Biochemist: Which surface does this minibinder cover on its target, a DUF402 domain-containing protein from Chloroflexota?

Target sequence: MITVVKQNPLGEAKVQYQGEIVERTSHKVIIQAYWSRTTKNLGYTSFEPGDRFIEYYYSNRWFNIFDIASTDGERKGWYCNIAEPAVIFDNRIEQVDLLLDVWVTPKGETLILDEDE

Starting binder: LTKIIKKFLKYQSPIIKKFIRGIANDGKEPDDEDDEEYQEFQKEFLKEAKKRYKKKKKKKGDDDDDDFFFFALDDDDDYFFFR

Here is the predicted structure of the unmutated complex.
Amino acid sequence: MITVVKQNPLGEAKVQYQGEIVERTSHKVIIQAYWSRTTKNLGYTSFEPGDRFIEYYYSNRWFNIFDIASTDGERKGWYCNIAEPAVIFDNRIEQVDLLLDVWVTPKGETLILDEDE
Amino acid sequence: LTKIIKKFLKYQSPIIKKFIRGIANDGKEPDDEDDEEYQEFQKEFLKEAKKRYKKKKKKKGDDDDDDFFFFALDDDDDYFFFR
């Protein structure tokens, strides 16, 4: 288990959660987590209870990638958060979110997700 | 913010797509990058993102845009930044 701490652009910790480490290398940690809340409809996709999130954190890249699939294994797409490189500790990942995200469909179509200020 | 971010994403988007293709196929990410100009844009982007976030927070008196929250360990909060 590892704790993920998401920070705003001022470096303030806003949210944390735990995930299971799937793989760890010198510059990458892959974790597995599950959507545990009620259904969240984003328009371009929805997250339902039990959806599997395989999250790729990199200490040398300015993004992360969440590979998201339903409980039956059907891939929903990839959610890519533009962020400072992750700071990876033994039991903790810290990362500053830069407020911009990209959705990639299974077909490879990209959607840039602008925040509504 | 839109102009600088779109330019940054134009450089980032091909890299992100390469990583996703690797992940989708066998989990193999690309191991080769020649991206010196892209690194300079990363620094500029970070500075601009921080400035715009501070301006937004100052203008609104911190309106508490909860878009930053992810779902909590305790079941009823957002732990992922999803927009």
């Amino acid at each position: 288990m590892i704790t993920v701490v998401k920070q705003n652009p001022l470096g303030e910790a806003k949210v944390q959660y735990q995930g299971e480490i799937v793989e760890r290398t010198s510059h990458k940690v892959i974790i597995q987590a599950y959507w545990s809340r009620t259904t969240k409809n984003l328009g371009y996709t929805s997250f339902e209870p039990g959806d599997r999130f395989i999250e790729y954190y990199y200490s040398n890249r300015w993004f992360n990638i969440f590979d998201i699939a339903s409980t039956d294994g059907e891939r929903k797409g990839w959610y890519c958060n533009i962020a400072e490189p992750a700071v990876i500790f033994d039991n903790r990942i810290e990362q500053v979110d830069l407020l911009l995200d990209v959705w990639v469909t299974p077909k490879g179509e990209t959607l840039i997700l602008d925040e509504d200020e | 913010l839109t102009k600088i971010i779109k330019k940054f994403l134009k450089y980032q988007s091909p890299i992100i797509k390469k990583f996703i293709r690797g992940i989708a196929n066998d989990g193999k990410e690309p191991d080769d990058e020649d991206d010196e100009e892209y690194q300079e844009f990363q620094k500029e982007f970070l500075k601009e993102a921080k400035k715009r976030y501070k301006k937004k927070k100052k203008k609104k008196g911190d309106d508490d845009d909860d878009d930053f929250f992810f779902f909590a360990l305790d079941d009823d909060d957002d732990y992922f930044f999803f927009r």

Structural biologist: A largely hydrophobic stretch of strands and neighbouring loops. The binder's first helix lies across target F63, I65, W78 and L100, and its second against W62 and L98. Every structure and outcome here is a computed prediction, untested by experiment.

Biochemist: Can a candidate with the binder swaps E29T and F69I out-bind the starting design, our incumbent?

Structural biologist: No, it is predicted to tie. In its loop, T29 still rests on target Y58 but gives up glutamate's hydrogen bond to it and the salt bridge to K28, so those links seem dispensable here. Position 69 hardly engages either way.

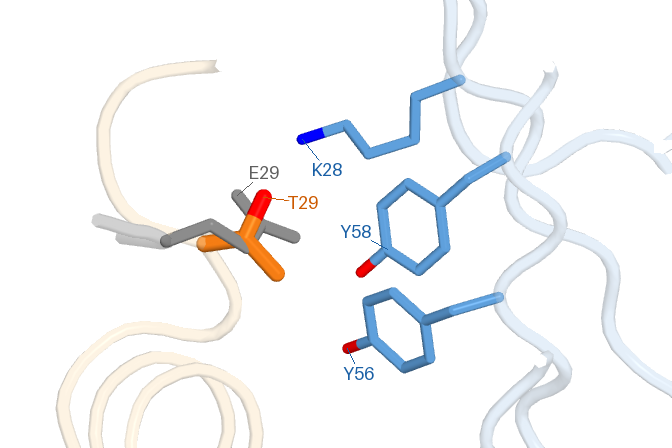
E29T near target K28, Y56 and Y58, with the old side chain gray, the new one orange and target residues blue. These views use one predicted model apiece and draw its polar contacts as dashes; the text counts only contacts that most of the models share.

Biochemist: Would adopting S13A, L46W and F80W improve our hit?

Structural biologist: No, it's a lateral change in the predictions. W46 keeps leucine's target partners and adds V96, strand residue W80 reaches target K14 and V15, and A13 loses a faint touch on T110. The second helix sheds other contacts, perhaps offsetting the gains.

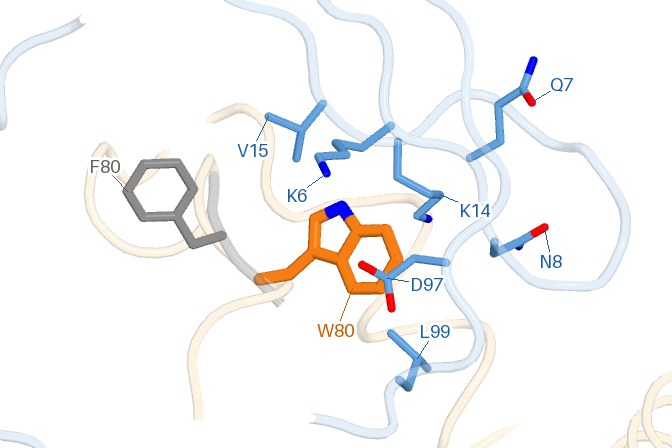
F80W near target N8, K14, V15 and L99, with the old binder overlaid on the new pose.

Biochemist: Would F8T with F70K help or hurt the modelled interaction?

Structural biologist: Neither, really. The small T8 only grazes target I82, and K70 loses the ring's contact with target Y17. Binder Q12 moves onto I82, possibly compensating.

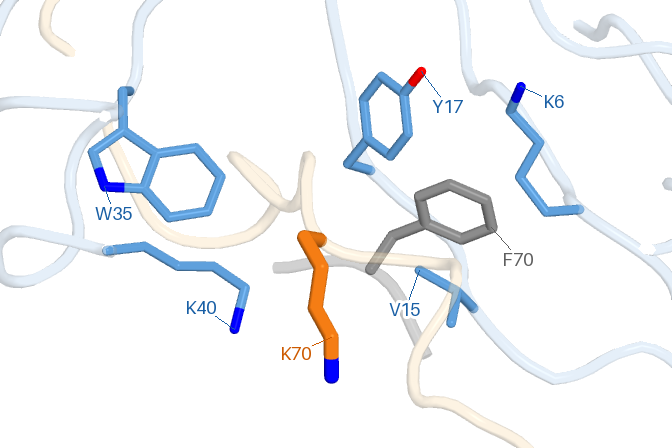
F70K near target K6, V15 and Y17.

Biochemist: Is the S13E, F68V version a better binder?

Structural biologist: Yes, it's predicted to be, and becomes the incumbent. On the first helix, serine scarcely reached target T110; the longer glutamate lies against it and hydrogen-bonds to it. Loop position 68 stays marginal. E13 is the likelier contributor, though neither swap is isolated.

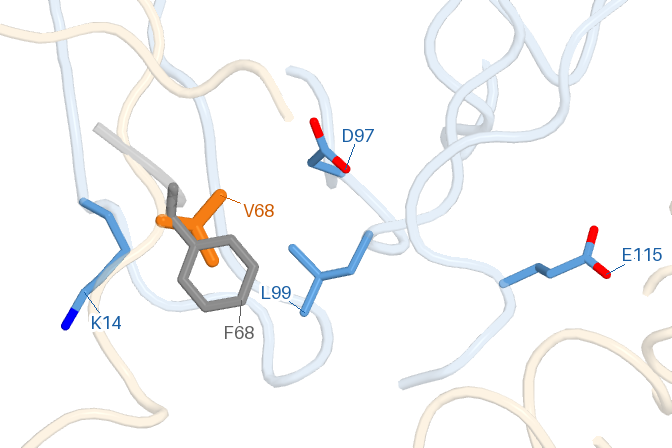
F68V near target K14, D97, L99 and E115.

Biochemist: Where does I16K, D75N and F82W land against the incumbent?

Structural biologist: Far below it, with no reliable pose predicted. I16 sat on target F63 and C80, where burying a charge is probably costly. But D75 hydrogen-bonded to target S36 and F82 lay among target aromatics, so the cause is uncertain.

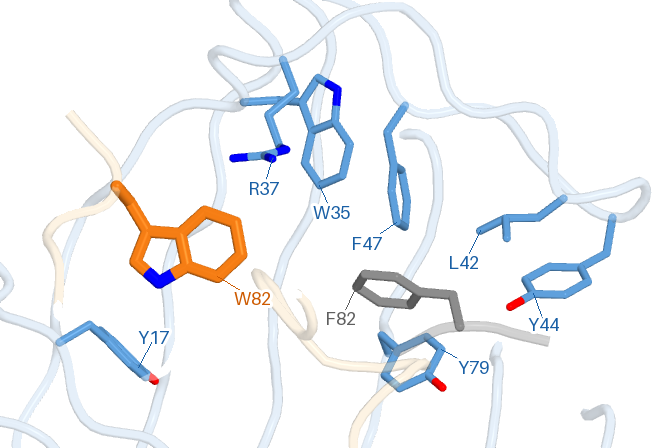
F82W near target W35, F47 and Y79, with the variant overlaid on the earlier pose.

Biochemist: Can D32V with A72W out-bind the incumbent?

Structural biologist: Yes, by a wide predicted margin, and it takes over. V32 gives up a salt bridge to target R61, while the large W72 ring reaches target K6 and V15, which alanine did not. The pose shifts, bringing binder F8 onto target L100, V102 and I112. That hydrophobic seating may matter, but neither swap earns the credit alone.

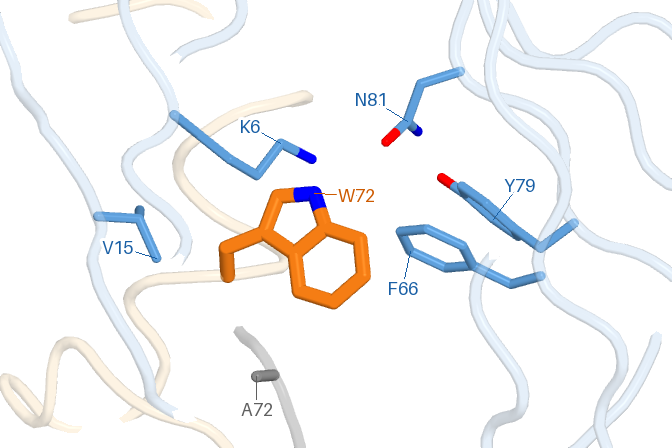
A72W near target K6 and V15, with the old binder overlaid on the new pose.

Biochemist: Would switching to Q12E, K57R and D78L improve our hit?

Structural biologist: Yes, a predicted improvement, and all three are carried forward. Binder position 12 still lies on target F63, R57 keeps the salt bridge to the target's E12, and position 78 remains unengaged. Those contacts don't explain the gain, though tail residue F82 now settles on target T110 and I112.

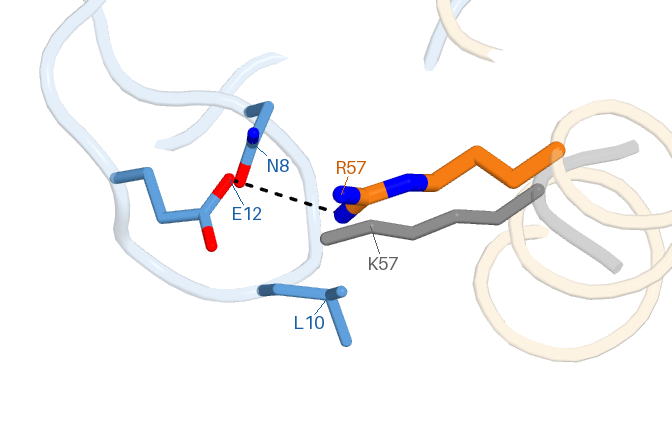
K57R near target N8, L10 and E12.

Biochemist: Would L46A with Y79N help or hurt?

Structural biologist: Hurt, badly, in the model. On the second helix, alanine keeps target W62 and L98 but no longer reaches E84, plausibly leaving that patch underfilled. The binder's N79 only brushes target Y17, though its role can't be excluded.

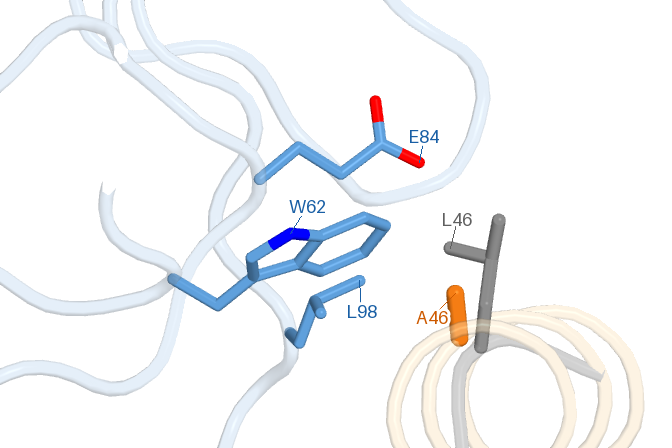
L46A near target W62, E84 and L98.

Biochemist: Is the I23R, F69A version a better binder?

Structural biologist: No, it's predicted to be far poorer, with no dependable pose. I23 gave the first helix a compact nonpolar contact with target Y56, which a long, charged arginine may not replace. F69 had no lasting contact.

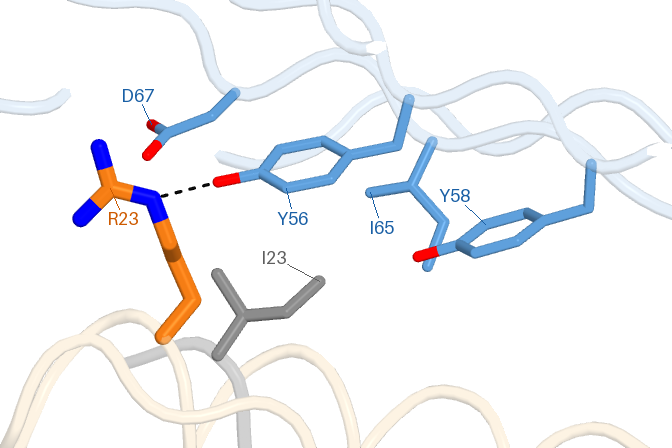
I23R near target Y56, Y58 and I65.

Biochemist: Where does I20Y, E29M and F69H land?

Structural biologist: Far below the incumbent; the prediction finds no convincing pose. I20 nestled among target I65, W78 and V104, where tyrosine may be too bulky. Methionine also cannot make E29's salt bridge, although an earlier candidate managed without it.

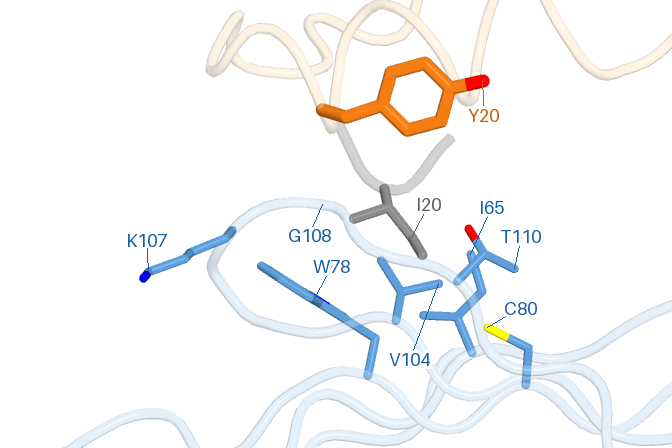
I20Y near target I65, W78 and V104, with the variant overlaid on the earlier pose.

Biochemist: Can A49M, F69A and F70E out-bind the incumbent?

Structural biologist: No, the prediction is a tie. M49 lies on target L98 as alanine did, and loop positions 69 and 70 stay unengaged. F69A being tolerated here points toward I23R in their earlier pairing. Binder F82 leaves target T110 and I112, so that contact appears nonessential.

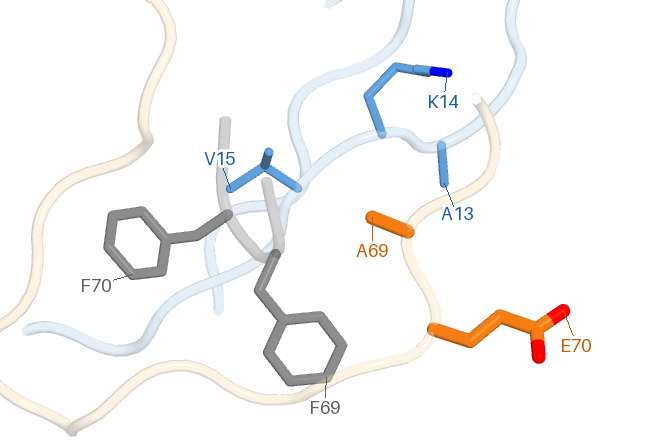
F70E and F69A near target A13, K14 and V15, with the old binder overlaid on the new pose.

Biochemist: Would taking I23R with D75E improve our hit?

Structural biologist: No, a large predicted setback, without a trustworthy pose. D75E is a conservative swap at a loop position now free of the target, so disturbing I23's contact with target Y56 is the likelier cause.

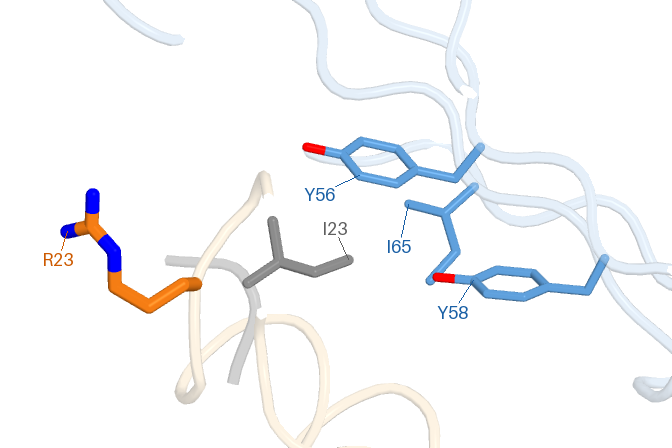
I23R near target Y56, Y58 and I65.

Biochemist: Would I23R with K50R help or hurt?

Structural biologist: Hurt, severely, as modelled. R23 hydrogen-bonds to target Y56 and pairs with target E23, but sits near the target's positive K28, which may repel it. R50 trades a glancing touch on target P9 for a salt bridge to E84. New salt bridges don't guarantee a better design.

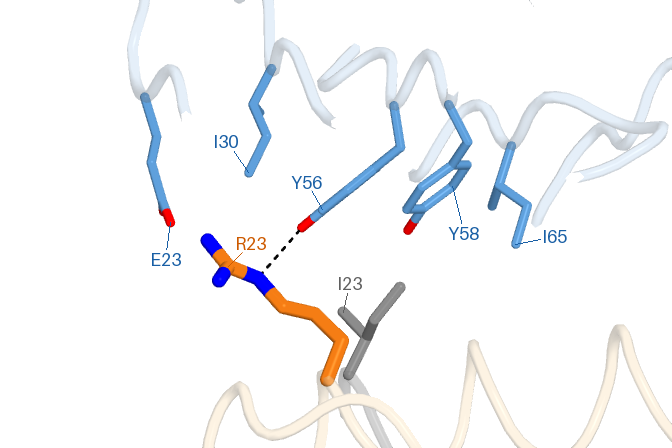
I23R near target E23, Y56 and Y58.

Biochemist: Is the version with binder swaps E12W, D67Y and F82H a better binder?

Structural biologist: No, a much poorer one by prediction. W12 adds target W62 to F63, Y67 gains target K14 and V15, and H82 leaves T110 and I112. Meanwhile binder F8 slips off target L100 and V102, so the added bulk may be unseating the first helix.

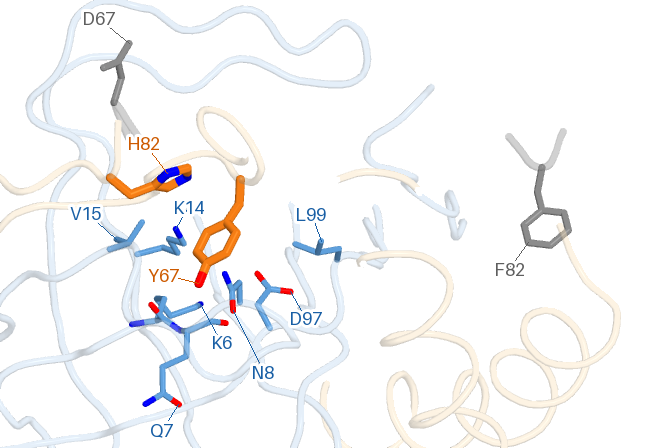
F82H and D67Y near target K14 and V15, with the old binder overlaid on the new pose.

Biochemist: Where does I23R with A24L land?

Structural biologist: Far below the incumbent in the predictions. R23 keeps target Y56 but again approaches K28. L24 loses alanine's contact with target W78, and binder F19 leaves I65, suggesting this end of the helix fits larger side chains poorly.

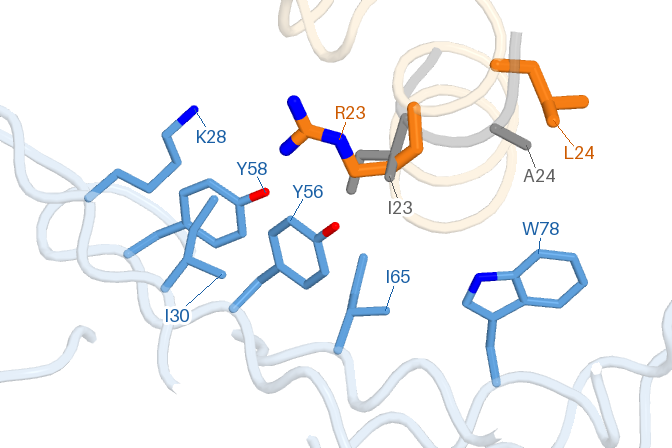
I23R and A24L near target K28, Y56 and W78.

Biochemist: Can L46Y with D75S out-bind the incumbent?

Structural biologist: No, it is predicted to fall far short. Y46 retains target W62, E84 and L98, and S75 merely skims target V15. The contacts leave this unexplained, and size alone is unconvincing, since an earlier candidate tolerated tryptophan at 46.

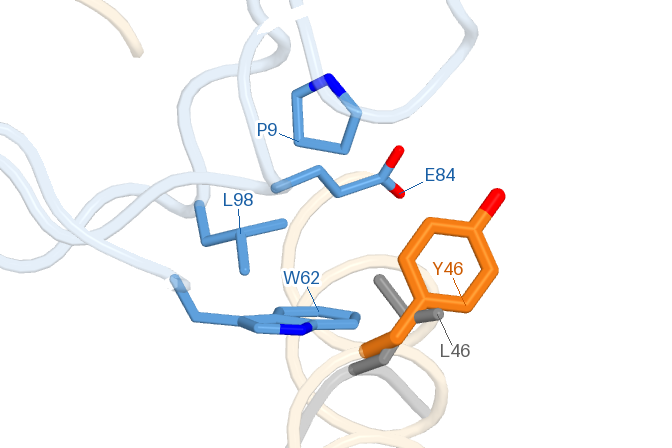
L46Y near target W62, E84 and L98.

Biochemist: Would moving to F8L and K17S improve our hit?

Structural biologist: No, a major computed setback. L8 keeps target I82 and I112 but loses L100 and V102. The short S17 loses lysine's packing on target V104 and its hydrogen bonds to T110 and the G108 backbone. Either could matter, although a candidate with T8 tied before F8 took this seat.

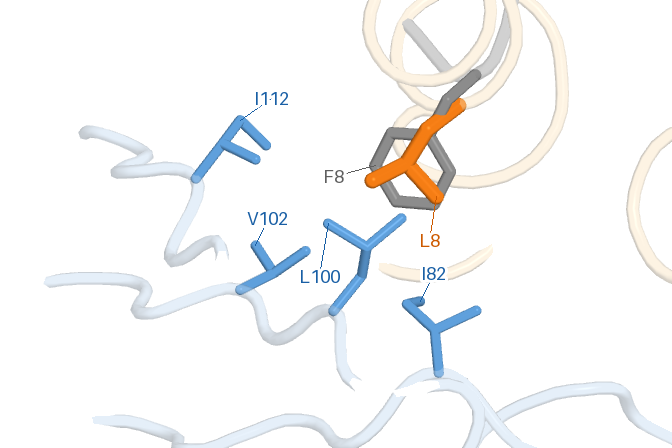
F8L near target I82, L100, V102 and I112.

Biochemist: Would F70I with D77N help or hurt?

Structural biologist: Hurt, according to the prediction, though less drastically. Neither loop residue held the target before, and now I70 only grazes target V15. The pose shifts, but the contacts offer no clear reason.

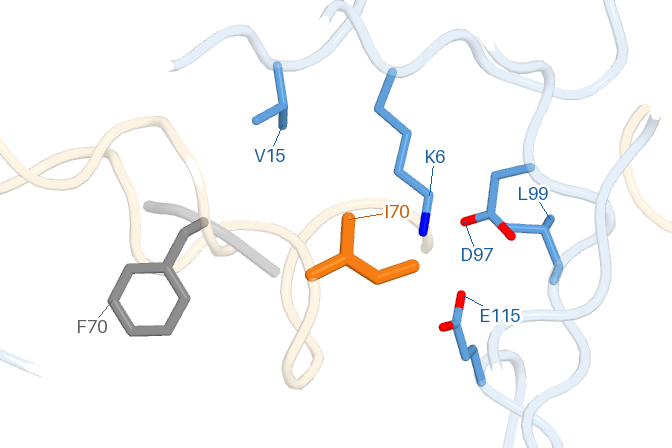
F70I near target K6 and V15, with the old binder overlaid on the new pose.

Biochemist: Is the E13R, K17L, Y53F version a better binder?

Structural biologist: No, it's predicted to be far poorer. R13 still hydrogen-bonds to target T110. L17 keeps nonpolar contact but cannot make lysine's hydrogen bonds, and F53 lacks the hydroxyl that bonded to target N8. Those polar losses are plausible causes, though inseparable here.

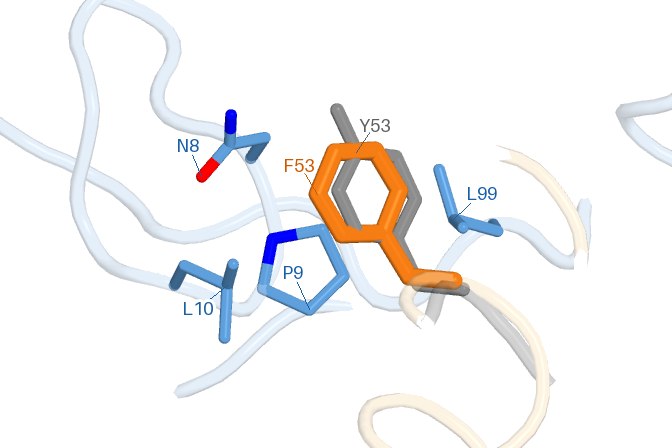
Y53F near target N8, P9, L10 and L99.

Biochemist: Which design comes out best overall?

Structural biologist: The incumbent, carrying Q12E, S13E, D32V, K57R, F68V, A72W and D78L. It has a confidently modelled interface and is predicted to bind far better than the start.

Final binder: LTKIIKKFLKYEEPIIKKFIRGIANDGKEPDVEDDEEYQEFQKEFLKEAKKRYKKKRKKKGDDDDDDVFFFWLDDDDLYFFFR

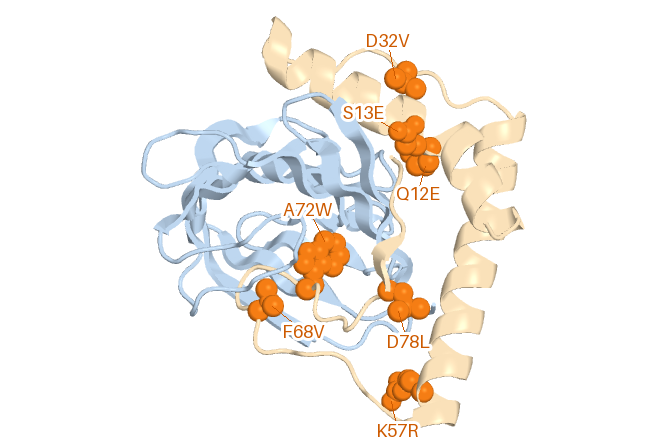
The final complex, with the target pale blue, the binder pale orange and side chains changed from the start as orange spheres.

Biochemist: So what does this target want from a binder?

Structural biologist: The predictions favor a first helix with a close-fitting hydrophobic face: aromatic F8 on target I82, L100, V102 and I112, I16 and F19 around F63, compact I20 and I23 by I65 and Y56, and small A24 against W78. Beside it, binder E13 and K17 supply hydrogen bonds around target T110. On the second helix, they favor hydrophobic F45 and L46 over target L98, Y53's hydroxyl toward N8, and a positive charge at 57 facing the target's E12.

Most swaps came in groups, so the warnings are inferences. The clearest is against arginine at binder position 23. The predictions also discourage charge at 16, extra bulk at 12, 20 or 24, alanine or tyrosine at 46, and removing the hydrogen-bonding groups at 17 or 53.